# Designing a minibinder against an autotransporter domain-containing protein

The target is an autotransporter domain-containing protein from an uncultured Gammaproteobacteria bacterium, possibly just one domain of it. The site consists mostly of β-strand residues, with a few in loops.

Target sequence: MQKGKFDLSPYARYDISHIKMKATDTLTNSESSTDEALAIGADFNYISDYKGGELTRFVNLEYKSDIRRDGTDYISKNAEQEVTMKLGMDYQVKDTSISVNYERVQATNNKAHSNGIEGSLRWKF

Starting minibinder, 67 residues: DIRIRIEKTPNALPIAIEIRRGREISRFALYLGVRVEDGVLTIRFRRQFEPIKPGERLSVPPFPPLN

Folding the sequences together gives this model.
């Protein structure tokens, strides 16, 4: 019955993003935006030992709702609420961890979505 | 024909890659970030599968918290 450990971590998060864009190639004026959002979600983790390290297979589900949208950003015009799913794994051994995940962000109005692959390396030195 | 354009961001280096196939032009974002904080080096990449739309500004994905 040697098994990994299941862990569930619910959370809430407040996001504020303030972006100031300077004129570039063809812009004649500067733009800025401030966005505020609230997110709730959960991380589901299955943590096990693998070849002397810790392998975590995880799923994240998150619902995010805009509170304030103040800008001309094309992305922010297409979604007021969105659901995010991440599916991936992380391997930690000694001072190093490597992770990879698939992420899908789905606007609840079905007008926009994003798919992608993310990866990261962390090294405690 | 591949052309690469780099747009300035506060935290990361998004790279727009343009690929031409006949008359179809697709632009893709690749995000690469490096952060050193509290004795931890973090290197992150992300590739979005959907092409960059005309007029779309590249956004910088946040680094995850170290906690």
């Amino acid at each position: 019955m040697q098994k990994g450990k299941f862990d569930l971590s619910p959370y809430a998060r407040y996001d504020i993003s303030h972006i100031k864009m300077k004129a570039t190639d063809t812009l004649t004026n500067s733009e800025s935006s401030t966005d505020e959002a609230l997110a709730i979600g959960a991380d589901f983790n299955y943590i096990s030992d693998y070849k002397g390290g810790e392998l975590t297979r995880f799923v994240n589900l998150e619902y995010k709702s805009d509170i304030r949208r103040d800008g001309t950003d094309y992305i922010s015009k297409n979604a007021e609420q969105e659901v995010t799913m991440k599916l991936g794994m992380d391997y930690q051994v000694k001072d190093t961890s490597i992770s990879v995940n698939y992420e899908r962000v789905q606007a609840t109005n079905n007008k926009a979505h994003s798919n992608g692959i993310e990866g990261s390396l962390r090294w405690k030195f | 024909d591949i052309r690469i354009r780099i747009e300035k961001t506060p935290n990361a280096l998004p790279i727009a890659i343009e690929i031409r196939r006949g008359r179809e032009i697709s632009r893709f974002a690749l995000y690469l970030g490096v952060r050193v904080e509290d004795g931890v080096l973090t290197i992150r990449f992300r590739r979005q599968f959907e092409p960059i739309k005309p007029g779309e500004r590249l956004s910088v994905p946040p680094f995850p918290p170290l906690n």

All structures and effects on binding described here are computed predictions, not laboratory measurements. Each design makes substitutions in the baseline, the best binder so far.

## Design 1

Q: The starting binder has no reliable placement on the target, so its contacts are unknown. What do the strand substitutions Arg5His, Ile43Phe and Glu50His do?

A: Predicted affinity decreases. Placement remains uncertain, so no contact explains the loss.

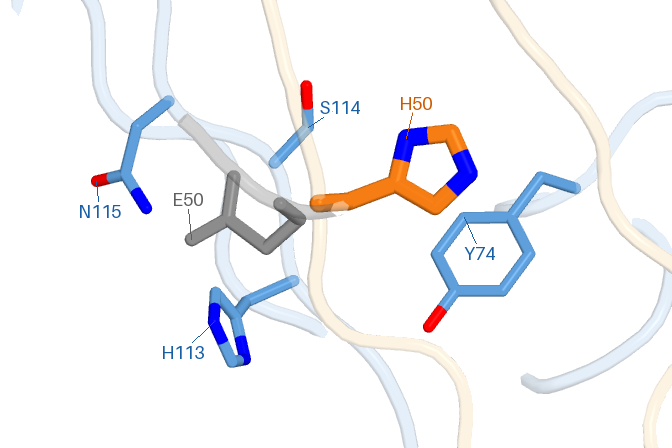
Glu50His, with the old side chain in gray, the new in orange, and target Tyr74, His113, Ser114 and Asn115 in blue. Here and below, any dashes link polar atoms that lie close in one sampled model; the text follows the consensus of the predictions, so the two can differ.

## Design 2

Q: Val40Thr, Thr42Ser and Arg47Leu alter residues with no known partners in the binder's fourth strand. How does the design fare?

A: It comes out about level in the prediction, still without a dependable pose. The baseline stays.

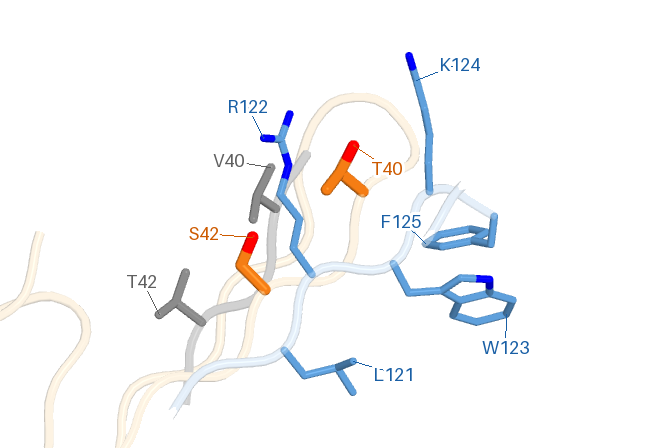
Val40Thr and Thr42Ser near target Leu121 to Phe125, with the old binder overlaid on the new pose.

## Design 3

Q: On the same strand, what follows from Val40Ser, Arg44His and Phe49Tyr?

A: The design falls behind in the prediction, with no trustworthy interface to show why.

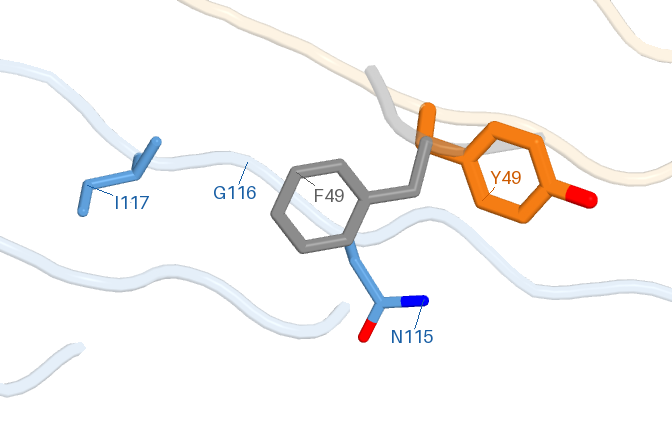
Phe49Tyr beside target Asn115, Gly116 and Ile117.

## Design 4

Q: Val36Phe adds an aromatic ring to the third strand, Phe49Gln removes one from the fourth, and Lys53Asn neutralizes a loop charge. What happens?

A: Predicted affinity decreases. The binder's position is unresolved, and so is the cause.

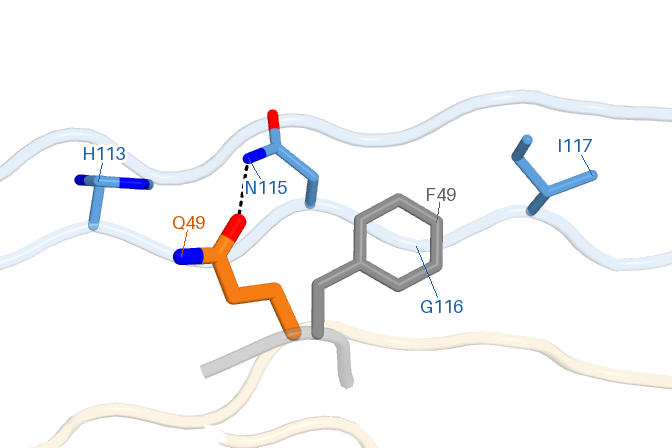
Phe49Gln with target His113, Asn115, Gly116 and Ile117.

## Design 5

Q: How do Leu41Arg, Phe45Pro and Phe49Tyr, all replacing hydrophobic fourth-strand residues, compare with the baseline?

A: They come out behind in the prediction, with no reliable contacts. Proline lacks the backbone NH used in strand pairing, which may contribute.

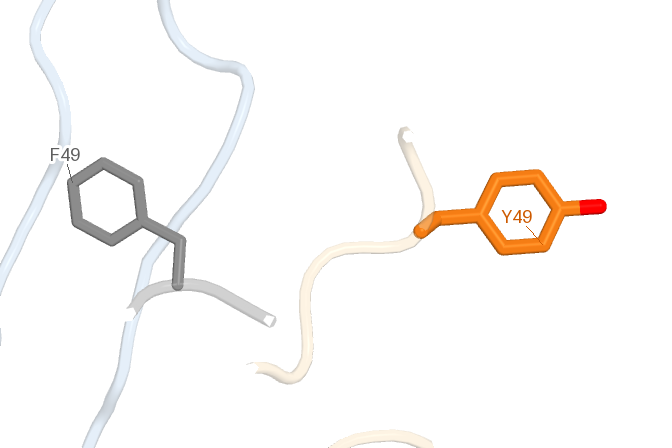
Phe49Tyr, with the old binder overlaid on the new pose and no target residue near enough to draw.

## Design 6

Q: Tyr31Phe removes a hydroxyl, Ile52Leu moves a side-chain branch, and Glu56Gln neutralizes a loop charge. What is the effect?

A: Predicted affinity is essentially unchanged, and the docking stays uncertain. None is kept.

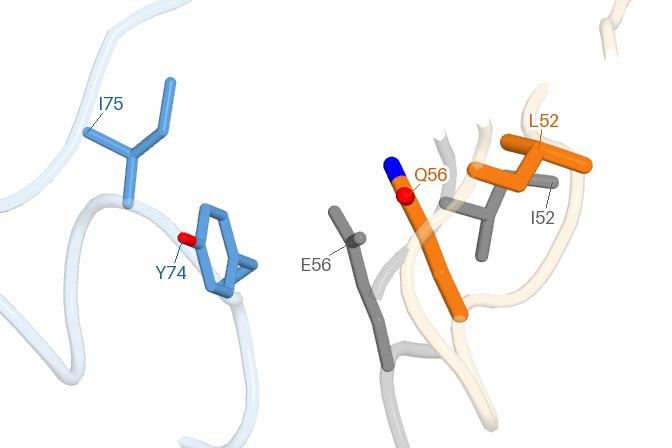
Glu56Gln and Ile52Leu near target Tyr74 and Ile75.

## Design 7

Q: Thr42Asp and Arg47Leu in the fourth strand join Lys53Leu and Val60Met in the loop beyond. How does this more negatively charged binder do?

A: It roughly ties in the prediction and finds no convincing placement. The starting binder remains the baseline.

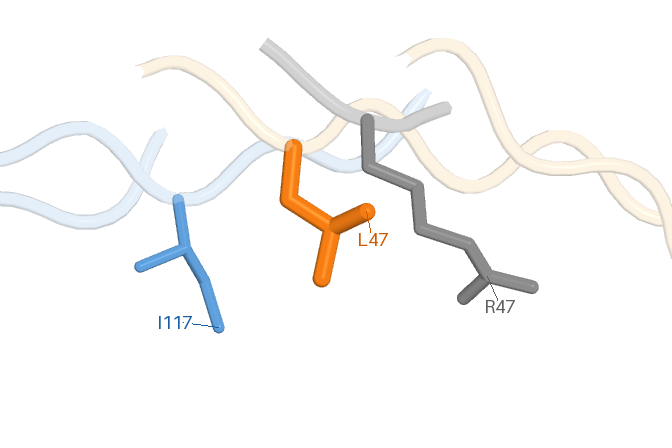
Arg47Leu beside target Ile117.

## Design 8

Q: What comes of Phe45Glu in the fourth strand with Lys53Glu and Pro65Ala at loop positions, none with known contacts?

A: Predicted affinity decreases. Swapping an aromatic ring for a charge may be costly, but no dependable pose supports an explanation.

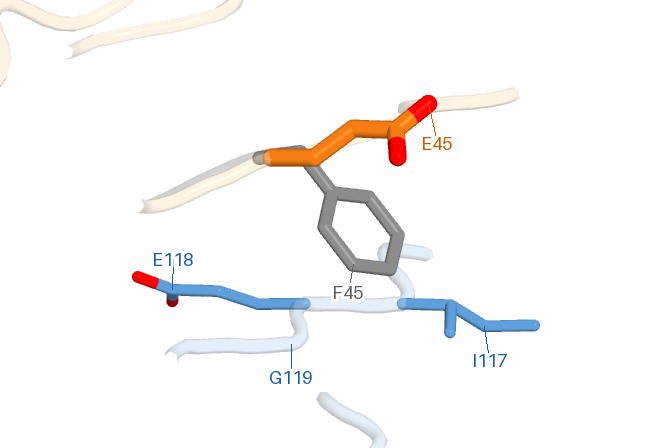
Phe45Glu with target Ile117, Glu118 and Gly119.

## Design 9

Q: What comes of Tyr31Phe and Ile43Leu in the strands with Lys53Arg and Glu56Gln at loop positions, again without known contacts?

A: Predicted affinity increases, and this becomes the baseline, now with a credible pose. Binder Leu43 packs against target Leu121, and their backbones hydrogen-bond as paired strands do. Binder Arg53 and Gln56 rest against target Tyr74, while binder Phe31 makes no consistent contact.

Tyr31Phe and Glu56Gln also appeared in the neutral design 6. That hints at a role for Ile43Leu or Lys53Arg, though neither is tested alone.

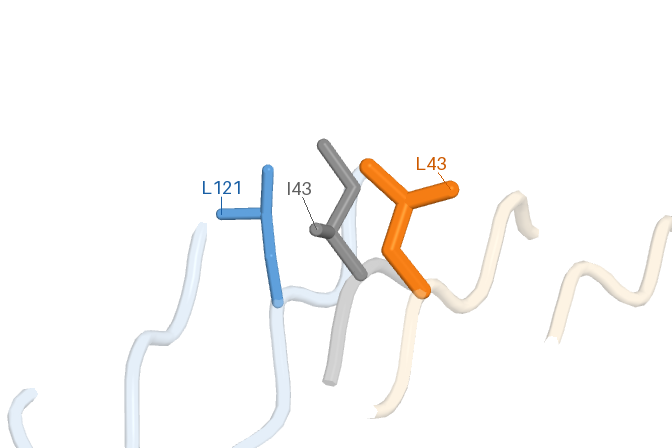
Ile43Leu beside target Leu121.

## Design 10

Q: Binder Leu41 pairs with the backbone of target Trp123 and lies against Phe125. Binder Arg46 forms salt bridges with target Glu103 and Glu118, and binder Leu66 grazes target Arg122. What do Leu41Glu, Arg46Lys and Leu66Phe do?

A: Predicted affinity decreases sharply, and the pose becomes unreliable. A carboxylate probably suits the aromatic surface poorly, and lysine may not reproduce arginine's bridging geometry.

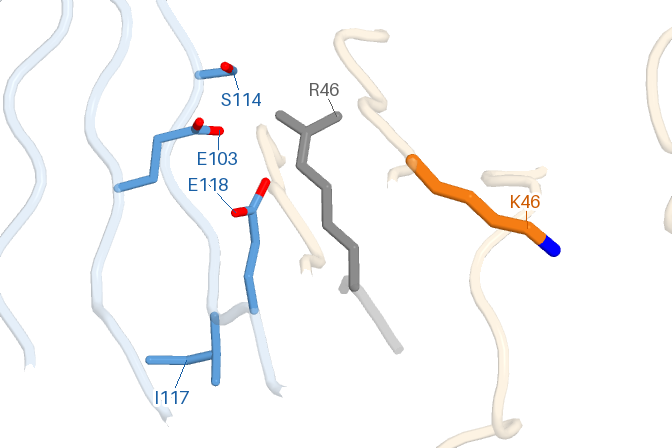
Arg46Lys overlaid on the earlier pose, with target Glu103, Ser114, Ile117 and Glu118.

## Design 11

Q: Binder Val36 and Leu41 both press against target Phe125, while binder Leu58 lightly brushes target Ile19 and Met21. How do Val36Ile, Leu41Asn and Leu58Glu fare?

A: They come out far behind in the prediction, with no clear placement. Making both leucines polar plausibly weakens hydrophobic packing, although the larger isoleucine could also matter.

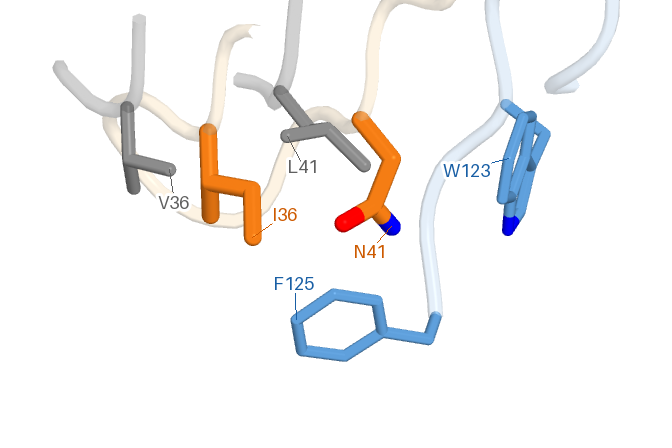
Leu41Asn and Val36Ile near target Trp123 and Phe125.

## Design 12

Q: Binder Glu50 lies along target His113 to Asn115 and hydrogen-bonds to Asn115. Binder Pro10 has no regular partner, and Leu66 just reaches target Arg122. What follows from Pro10Arg, Glu50Lys and Leu66Pro?

A: There is a large decrease in predicted affinity, and the docking turns uncertain. Reversing the charge at position 50 may disrupt its hydrogen bonds, while either proline change could alter a loop.

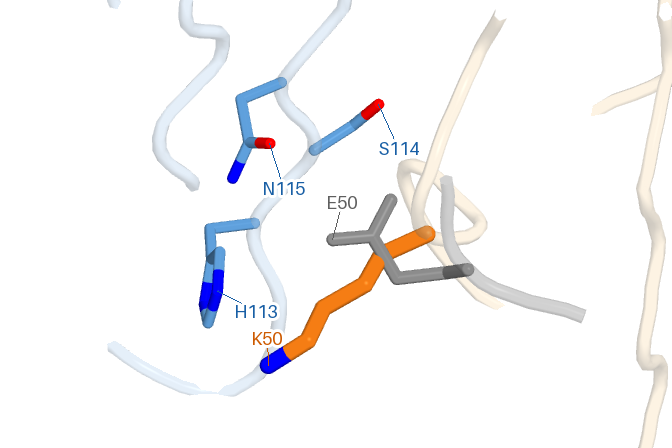
Glu50Lys with target His113, Ser114 and Asn115.

## Design 13

Q: Binder Val36 touches target Phe125, and binder Val60 touches target Ile19. Target Arg122 meets binder Thr42 and hydrogen-bonds to the backbone of binder Pro65. What about Val36Ala, Thr42Ser, Val60Ile and Pro65Phe?

A: This design lands far behind in the prediction and loses its defined pose. Smaller side chains at 36 and 42 may give up useful packing, but the loop substitutions could share the blame.

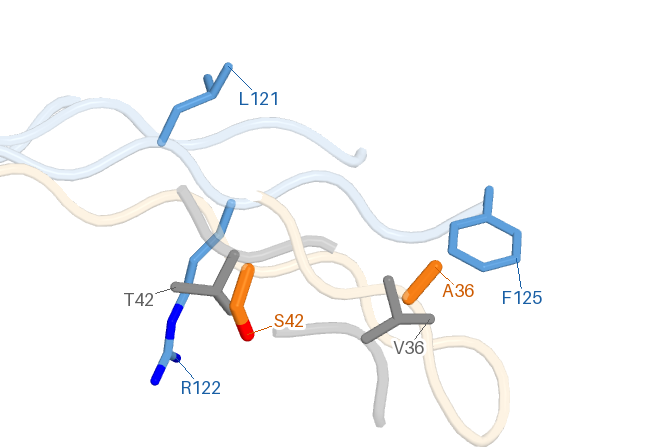
Thr42Ser and Val36Ala overlaid on the earlier pose, with target Leu121, Arg122 and Phe125.

## Design 14

Q: Binder Arg47 pairs its backbone with target Ile117, while Pro51 and Ile52, further along the binder's strand, have no stable contacts. What do Arg47Leu, Pro51Arg and Ile52Leu do?

A: The design comes out ahead in the prediction and becomes the baseline. Leu47 keeps the backbone bond, Leu52 skims target Ala112, and Arg51 gains packing and a backbone hydrogen bond with target His113.

The pose shifts, bringing binder Leu58 against target Val105, Ala112 and His113. Binder Arg46 loses its salt bridges, and binder Gln48 its packing with target Ser114. Replacing proline frees a backbone NH and may extend the strand pairing, though that substitution is not isolated.

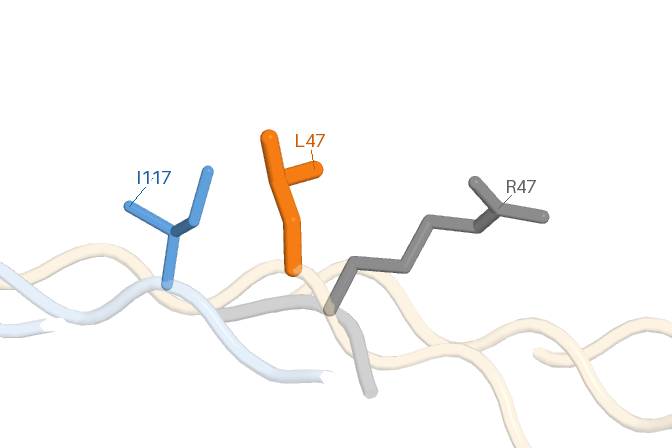
Arg47Leu beside target Ile117, with the old binder overlaid on the new pose.

## Design 15

Q: Pro14Leu in the second strand, Arg23Asp in a loop and Ser26Thr in the third strand replace binder residues with no persistent target contact. What is the result?

A: Predicted affinity increases greatly, and all three enter the baseline. The new residues make no persistent contact either, so contacts do not explain the gain. Leucine and threonine generally suit strands better than proline and serine, so the binder's own sheet may be steadier.

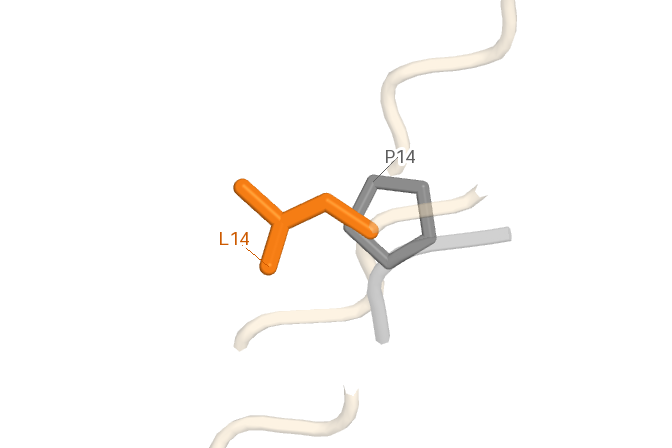
Pro14Leu, with no target residue near enough to draw.

## Design 16

Q: Binder Leu41 now packs against target Trp123 and Phe125. Binder Gln56 grazes target Ala107, Asn110 and Ala112, and binder Val60 grazes target Glu103, Val105 and Ser114. How do Leu41Glu, Gln56Met and Val60Ala fare?

A: Predicted affinity decreases steeply, so the baseline stands. Glu41 retains leucine's packing partners and backbone bond, Met56 meets target Ala79 and Lys111, and Ala60 only brushes target Ser114. Binder Leu52 gains packing with target Ala112, and binder Arg53 packs and pairs with target Lys111.

A charge against aromatic rings may outweigh these additions. Every design with a polar residue at 41 falls behind in the prediction, though each carries other substitutions.

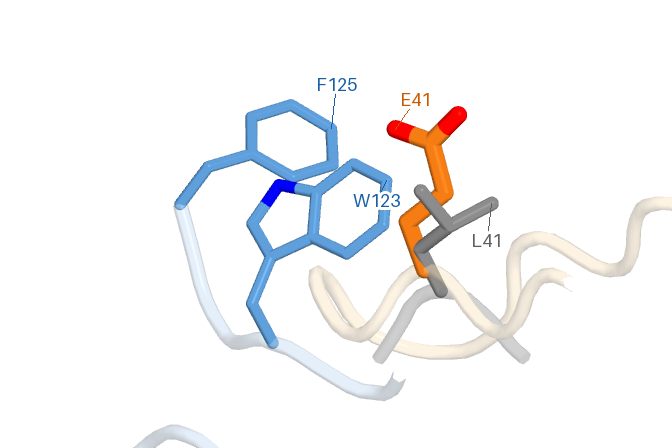
Leu41Glu beside target Trp123 and Phe125.

## What the target wants from a binder

Design 15 is the best overall, far ahead of the start in the prediction and with a confidently modelled interface. It carries Pro14Leu, Arg23Asp, Ser26Thr, Tyr31Phe, Ile43Leu, Arg47Leu, Pro51Arg, Ile52Leu, Lys53Arg and Glu56Gln.

Final sequence: DIRIRIEKTPNALLIAIEIRRGDEITRFALFLGVRVEDGVLTLRFRLQFERLRPGQRLSVPPFPPLN

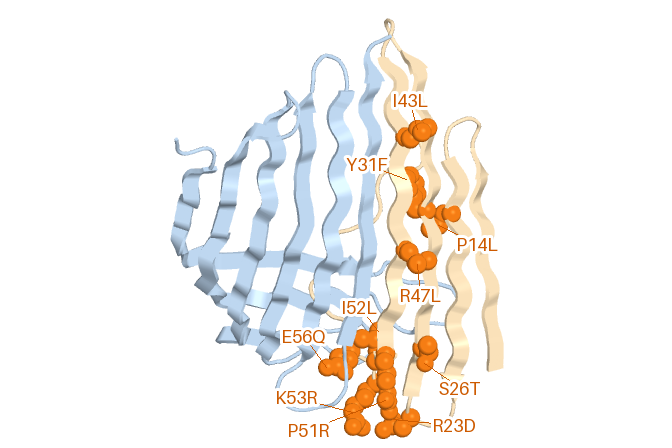
The final complex, with the target pale blue, the binder pale orange and side chains that differ from the start as orange spheres.

The predictions favor extended strand pairing, with the backbones of alternate binder residues from Gly39 to Arg51 bonded to the target from Phe125 back to His113. Hydrophobic side chains accompany it: binder Val36 and Leu41 on target Phe125, Leu43 on target Leu121, Phe45 on target Ile117, and loop residue Leu58 on target Val105 and Ala112.

Polar partners complete the modelled interface. Binder Arg44 and Arg57 form salt bridges with target Glu118 and Asp35, respectively. Binder Gln48 hydrogen-bonds to target Ser114, and binder Ser59 to target Lys64 and Glu82.

Although the substitutions always come in groups, the predictions appear to favor strand-forming residues even away from the interface. They argue against proline in the pairing strand, polar side chains at 41 and, more tentatively, acidic residues at 45 or 58.